Editing a minibinder against an actinomycete peroxiredoxin

A methionine, the very first residue of the target chain shown, lies in a site made of hydrophobic strands and the helices and loops around them. The target is a thioredoxin-dependent peroxiredoxin from Actinomycetes, and the binder has 71 residues. All structures and outcomes here come from a model, so they are plausible predictions that no measurement has checked.

Target sequence: MLLYFYPAAMTPGCTTEACDFRDNLARLASLGYEVLGVSKDPIGKLCTFHERDHLSFPLLSDPDLTVHKRYGAYGEKKLYGKVHVGVIRSTFAIGADGLIELAKYNVRAKGHVESLLKTLA

Starting binder: QNNFGLVDSGGSIKPINFKFILELVKDYLTKEEFEKVEKESKEIEKKNGKITLREVFEILEKYSKKLRIIR

A model of the two together, with the target as the first chain:
Amino acid sequence: MLLYFYPAAMTPGCTTEACDFRDNLARLASLGYEVLGVSKDPIGKLCTFHERDHLSFPLLSDPDLTVHKRYGAYGEKKLYGKVHVGVIRSTFAIGADGLIELAKYNVRAKGHVESLLKTLA
Amino acid sequence: QNNFGLVDSGGSIKPINFKFILELVKDYLTKEEFEKVEKESKEIEKKNGKITLREVFEILEKYSKKLRIIR
């Protein structure tokens, strides 16, 4: 499984990342990975996102941040000396045994999926 | 609405580790619901040699009262 966390559905960066996952599902599947995306957005917003961008993988709505916090995908960020708390764009490769094989924190949306494919190959 | 849940892709037939899905959503399930989903998922996996993401979501939809599944 590839479990990824993104800050907000239907924003430009999050759309780019989701569409890149969508466009590479066959390549990821050939490496043994299924994709699941997680955000704090309400399920209705995720349904719209899923339909609008023809996403062909499941999305999880986690509005109380329970799943985010379990994976460390919500926490403190430092920007210009200020501490911000928010969703950390991240991706986790999870093996058949349920153990995390790879964790990427603070990823950039652009180019992330192509970088993952190189790492997982 | 601020409902917890999953939006399904409506077609995944690939084998998955259903225990990962259960762990992922466990806080949205009662203990009884968790046990029912786990038992039925194990039975399908044993019978068919695999269980798909679609099948796990169907079982979740059958037993969960709080977790919404949208297809």

The binder's first strand pairs with the target's Leu59 and Ser61, while its first helix covers the target's Met1, Leu3 and Ile94. Edits always refer to the binder. Each variant is compared with the baseline, the best design so far.

The first variant combines L6W, V7L, F20W and D27W. On the target, Leu6 touches Leu60; Val7 meets Leu46, Cys47 and His50; Phe20 covers Met1, Leu3 and Ile94; and Asp27 forms a salt bridge with Arg70. Computed binding goes down sharply, and the model cannot place the binder reliably. Three tryptophans may be too bulky, but no single edit can be blamed.

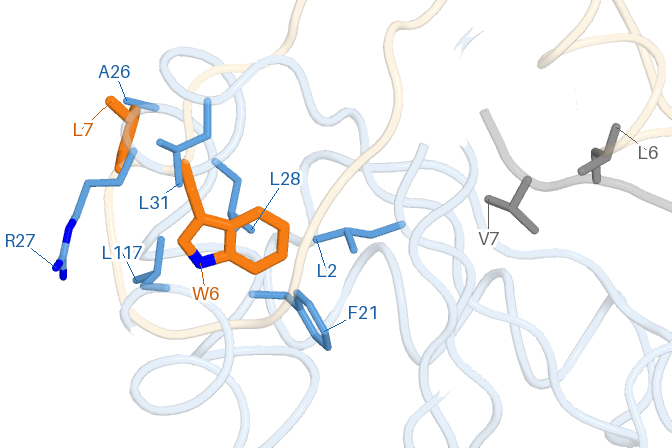
V7L and L6W, overlaid on the earlier pose near target Phe21, Leu28 and Leu31, with old side chains gray, new ones orange and target residues blue. Throughout, dashed lines are the polar contacts of just the one model drawn; some don't hold up in repeat predictions, and the text doesn't count them.

Next come K14F, N17G and K26R. Lys14 rests against target Ala29 and Glu34, Asn17 hydrogen-bonds to the backbone of Ala96, and Lys26 grazes Arg70. The variant comes out far behind in the prediction, with its placement uncertain. Glycine cannot make the asparagine's side-chain hydrogen bond, which may contribute.

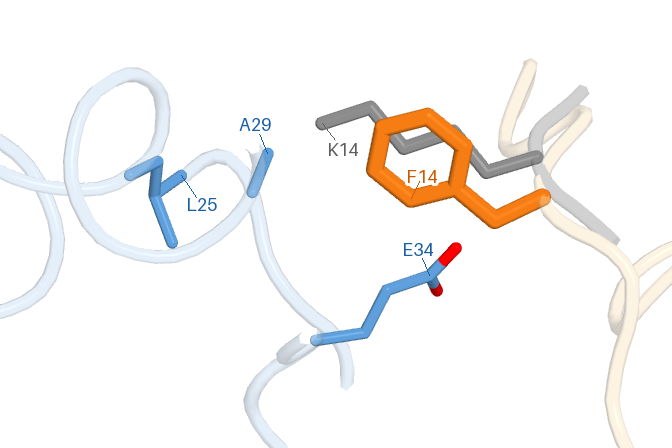
K14F beside target Leu25, Ala29 and Glu34.

G5Y, V7L, S9G and K14L arrive together. Gly5 pairs with the target backbone at Ser61, Val7 lies against the helix carrying Cys47 and His50, Ser9 touches Ser56 and Phe57, and Lys14 meets Ala29 and Glu34. The modelled interface improves, and all four edits enter the baseline. Tyr5 adds contact with target Ile43, and Leu7 trades Leu46 for Leu59, both keeping their backbone pairing. Gly9 only skims the target, and Leu14 keeps the lysine's partners. Extra hydrophobic coverage is a plausible reason, though the edits are not separated.

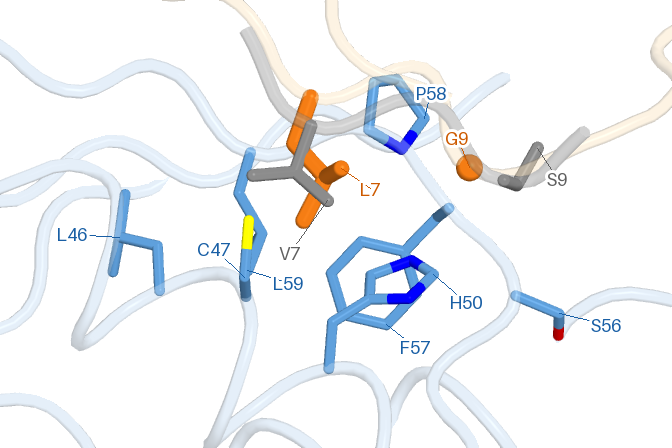
V7L and S9G near target Cys47, His50, Ser56, Phe57 and Leu59.

L6S, G9D and E23W alter the leucine on target Leu60, the glycine near Ser56 and Phe57, and a glutamate whose backbone bonds to Arg70. The set is predicted to weaken binding greatly, and no dependable pose emerges. Losing hydrophobic contact with Leu60 is one possible cause.

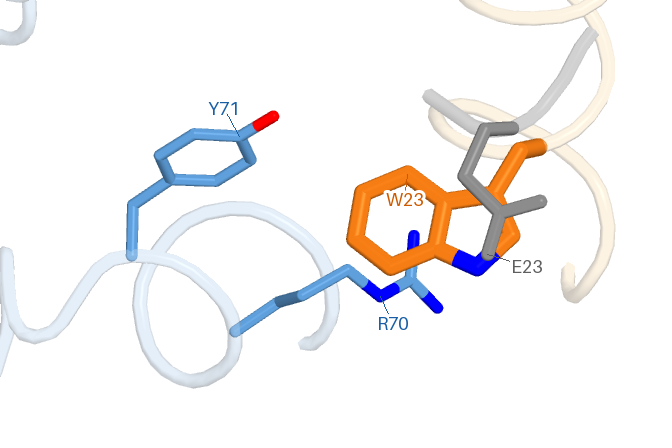
E23W beside target Arg70 and Tyr71.

L7Y changes only the leucine that sits against target Cys47, His50 and Leu59. The modelled interface deteriorates badly, leaving the binder's position unresolved. This spot accepts valine and leucine, so a tyrosine ring is probably too large to fit while the strands stay paired.

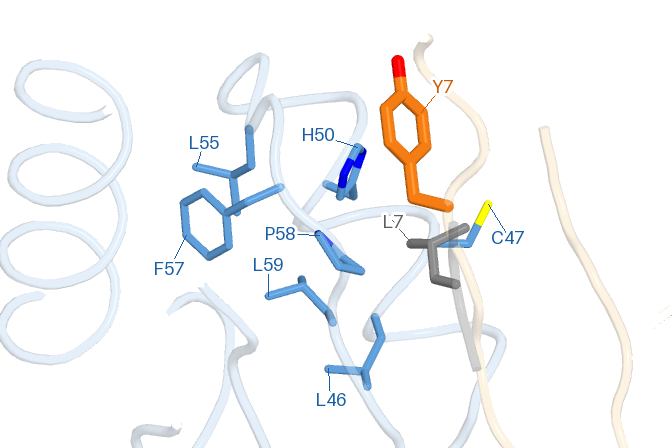
L7Y among target Leu46, Cys47, His50 and Leu59.

F4L replaces a phenylalanine that, in the current baseline, leans on target Asp64. Computed binding goes up by a wide margin, and the edit is kept. Leu4 turns to target Leu60, a better chemical match than an acidic side chain. The binder also seems to settle differently, with Leu14 reaching target Tyr33 and Asn17 reaching Gly98, although Tyr28 loses contacts.

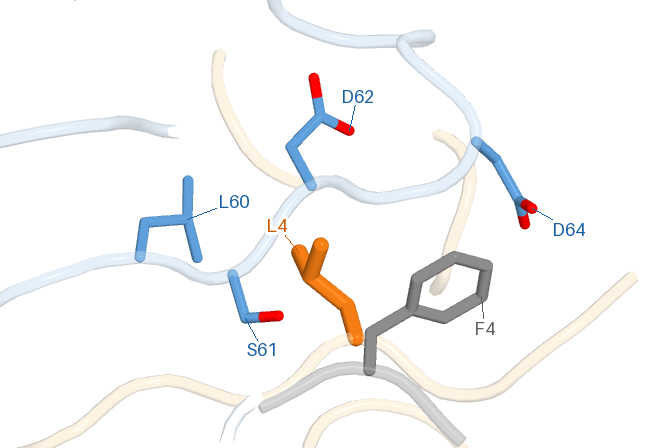
F4L near target Leu60, Ser61, Asp62 and Asp64.

L53Y acts on a leucine in the binder's third helix that touches target Met1. It comes out well behind in the prediction. The tyrosine keeps Met1 and adds Glu34 and Pro58, but binder Leu14 leaves Gly32 and Tyr33, and Asn17 loses its bond to Asp97. The ring may push the neighbouring binder loop out of place.

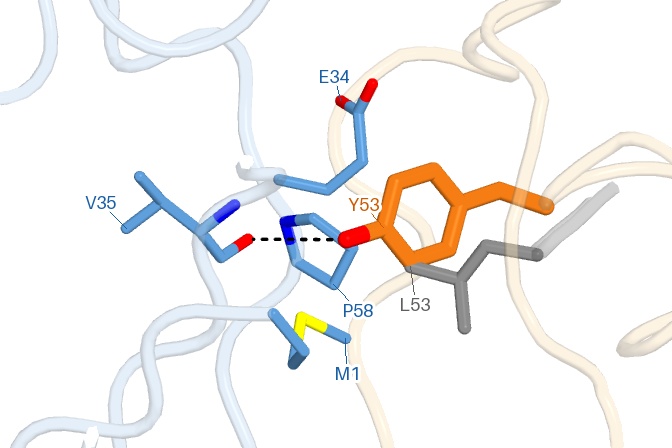
L53Y beside target Met1, Glu34 and Pro58.

The next variant carries Y5W, G9L, F20W and I70E. Binder Tyr5 and Ile70 both touch target Ile43, Gly9 bonds to the backbone of target Phe57, and Phe20 covers Met1, Tyr71 and Ile94. Predicted binding weakens considerably. Trp5 keeps the old contacts and Trp20 trades Tyr71 for Leu3 and Gly98. Leu9 touches His50 but loses the backbone bond, and Glu70 leaves Ile43 for Cys47. Either loss could matter.

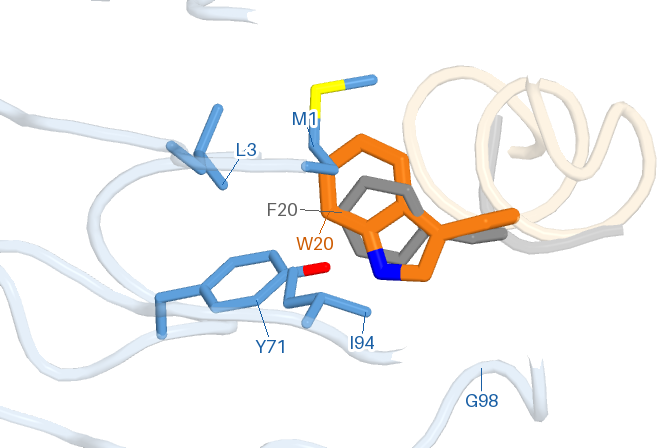
F20W among target Met1, Leu3, Tyr71, Ile94 and Gly98.

S12G removes a hydroxyl that hydrogen-bonds to target Glu34. Computed binding is essentially unchanged, and the baseline keeps its serine. The backbone of binder residues 12 to 14 now bonds to Glu34, apparently making up for the side chain.

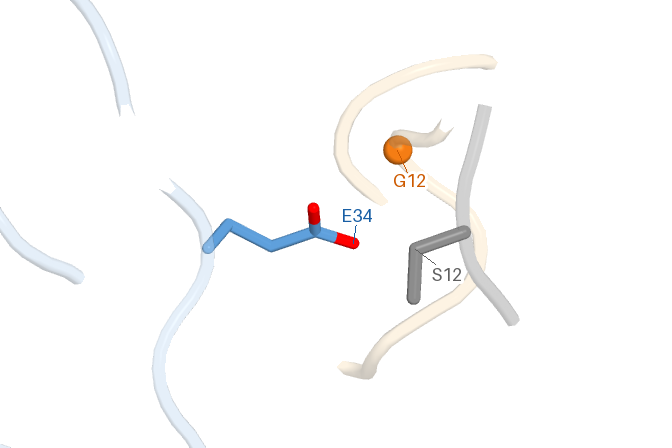
S12G next to target Glu34.

L4F, L7V and L14K restore three starting residues. The leucines they replace touch, respectively, target Leu60, the Cys47 and His50 patch, and the stretch from Ala29 to Glu34. The modelled interface deteriorates severely, and the pose becomes unreliable. That fits the earlier gain from F4L, without showing what the other two leucines contribute.

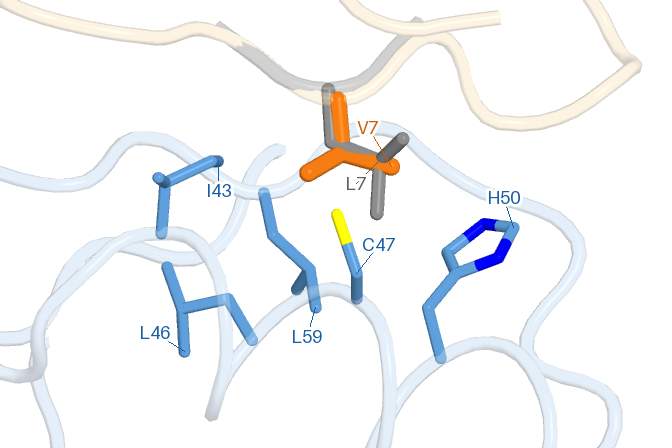
L7V near target Leu46, Cys47, His50 and Leu59.

L6N, I21L and L24I follow. Leu6 rests on target Leu60, Ile21 on Met1, and Leu24 on Leu3, Val67 and Tyr71. The combination is predicted to weaken binding markedly, and the model finds no trustworthy arrangement. A polar residue facing Leu60 is again a suspect, though the reshaped helix side chains may also fit poorly.

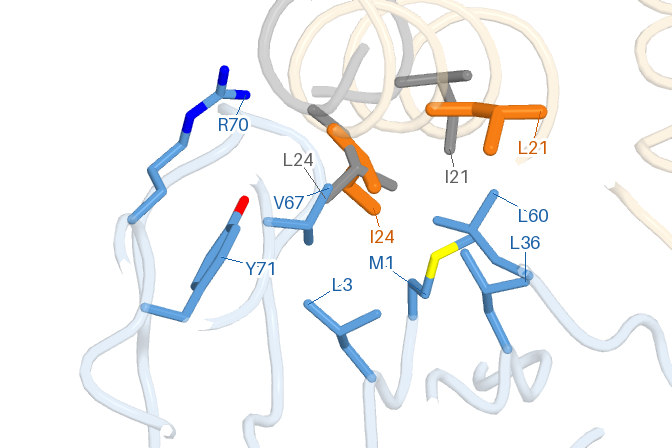
L24I and I21L near target Met1, Leu3, Val67 and Tyr71.

R68K swaps an arginine that has no lasting contact with the target in this baseline. The variant comes out about level in the prediction and is not adopted. The lysine also stays clear of the target and keeps the charge, so little change is to be expected.

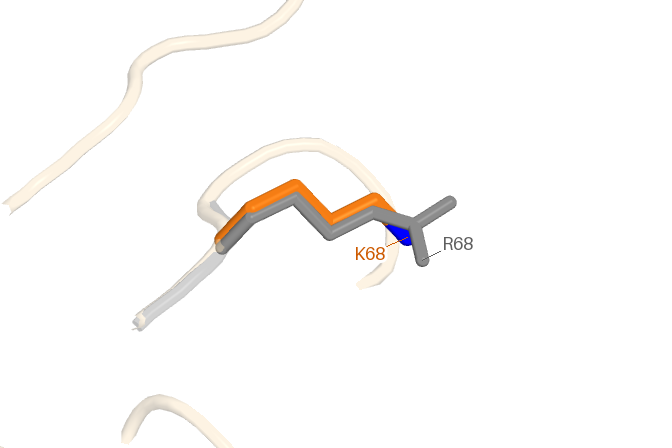
R68K, with no target residue close enough to be drawn.

Y28T shortens a tyrosine that only brushes target Asp62, Asp64 and Thr66. Computed binding goes down steeply. The threonine makes no stable contact, and such a small loss hardly explains the result. The ring may help support the binder's own structure.

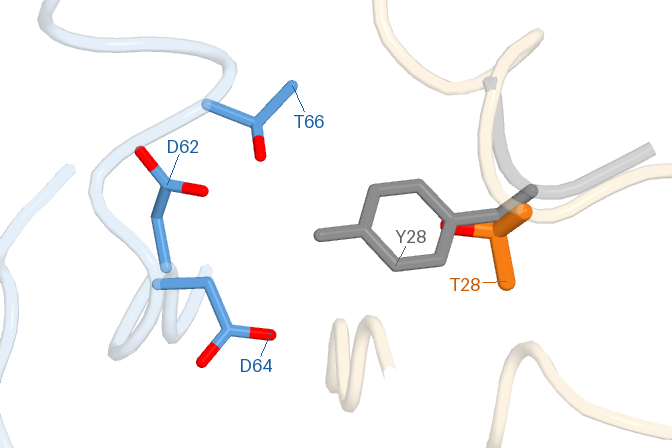
Y28T near target Asp62, Asp64 and Thr66.

F20T, D27Y and L53I change residues touching, in turn, the target's Met1, Tyr71 and Ile94 patch, Thr66, and Met1. The variant falls far behind in the prediction. Thr20 bonds to the Gly95 backbone but gives up Tyr71, Tyr27 moves to Arg70, and Ile53 leaves Met1 for Glu34. Binder Leu14 and Asn17 lose the same contacts as with L53Y. Thinner hydrophobic coverage or the disturbed loop could be responsible.

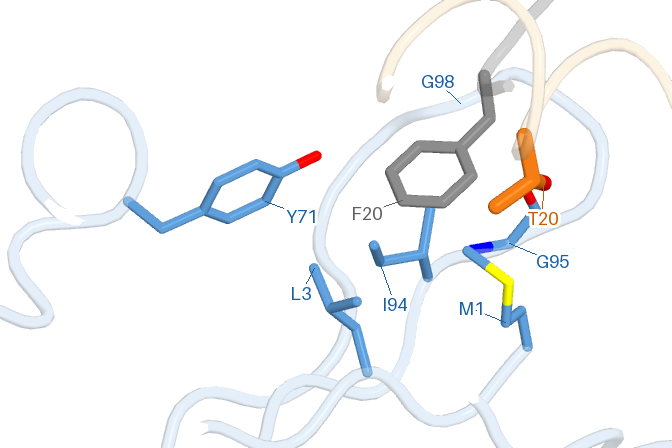
F20T among target Met1, Tyr71, Ile94 and Gly95.

L53F returns to the leucine against target Met1, this time with a ring that has no hydroxyl. It is predicted to weaken binding substantially. Like tyrosine, it reaches Glu34 and Pro58, while binder Ser12 loses its bond to Glu34 and Leu14 leaves Ala29 and Gly32. Every replacement tried here coincides with lost loop contacts, suggesting that leucine's particular shape suits the space.

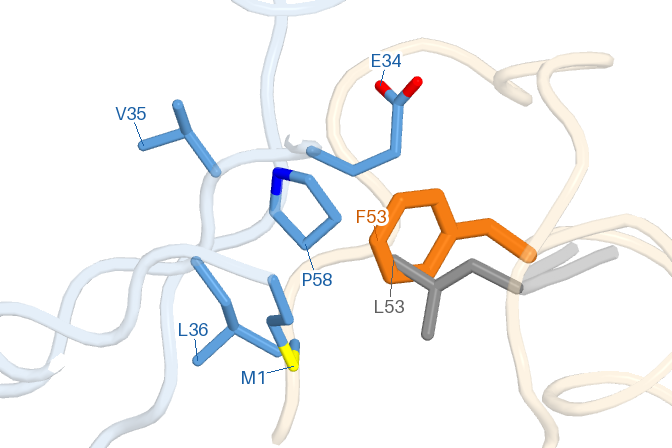
L53F beside target Met1, Glu34 and Pro58.

Y5I, S12W and F20R edit the tyrosine on target Ile43, the serine bonded to Glu34, and the phenylalanine over Met1, Tyr71 and Ile94. Computed binding drops a long way, and the binder has no well-defined placement. Putting a charge on that hydrophobic patch is a possible cause, mixed with the other two changes.

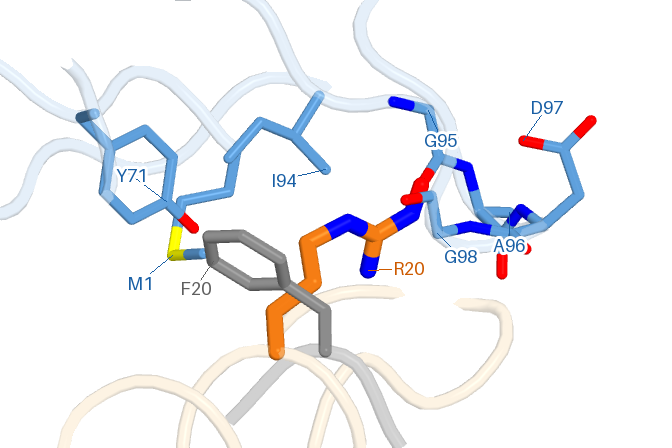
F20R near target Met1, Tyr71 and Ile94.

L6I, I13L and R68K involve the leucine on target Leu60 and two residues with no persistent target contact. The variant comes out ahead in the prediction and becomes the baseline. Ile6 stays on Leu60, Leu13 grazes Glu34, and Lys68 remains out of contact. New hydrogen bonds link the backbone of binder Asn2, Gly9 and Gly11 to target Asp64, His50 and Ser56, respectively. Since R68K alone was neutral, L6I or I13L more likely matters, perhaps by seating the strand and its loop better.

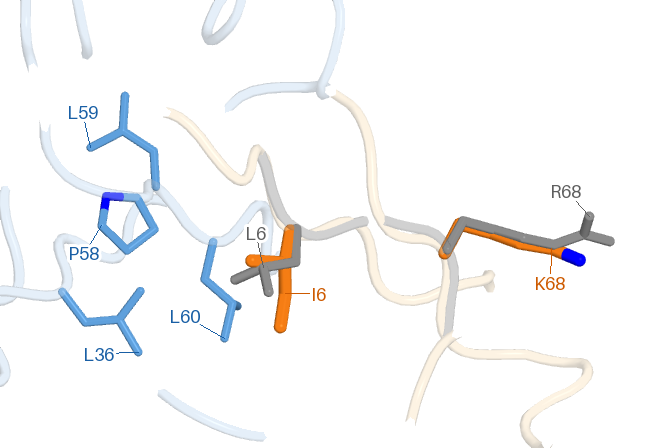
L6I and R68K, shown with target Leu36, Pro58, Leu59 and Leu60.

This design is the best overall, far ahead of the start in the prediction and with a confidently modelled interface. It carries F4L, G5Y, L6I, V7L, S9G, I13L, K14L and R68K.

Final binder: QNNLYILDGGGSLLPINFKFILELVKDYLTKEEFEKVEKESKEIEKKNGKITLREVFEILEKYSKKLKIIR

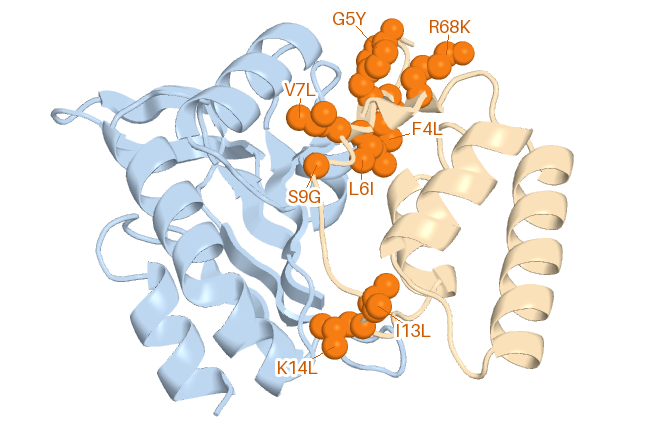
The final complex, with the target pale blue, the binder pale orange and side chains that differ from the start as orange spheres.

For this target, the predictions favor a binder strand paired with Leu59 and Ser61, carrying aliphatic side chains at positions 4 and 6 for Leu60 and at 7 for Cys47 and His50. Leucine at 4 is the clearest single gain. With support only from combined edits, they favor Tyr5 against target Ile43, Gly9 in the following loop, and Leu14 along target Ala29 to Glu34. The best model also keeps binder Phe20, Ile21, Leu24 and Leu53 on the hydrophobic surface around the target's Met1, Leu3 and Tyr71, with Asn17 bonding to the target backbone and Asp27 pairing with Arg70. Positions 12 and 68 tolerate the modest changes tried.

The predictions disfavor phenylalanine at 4, tyrosine at 7, either ring at 53, and trimming Tyr28 to threonine. Less certainly, they argue against polar residues at 6 and 20, and tryptophan at either. Side chains that fit while leaving the strand and loop contacts intact fare better in the model than larger ones that merely reach further.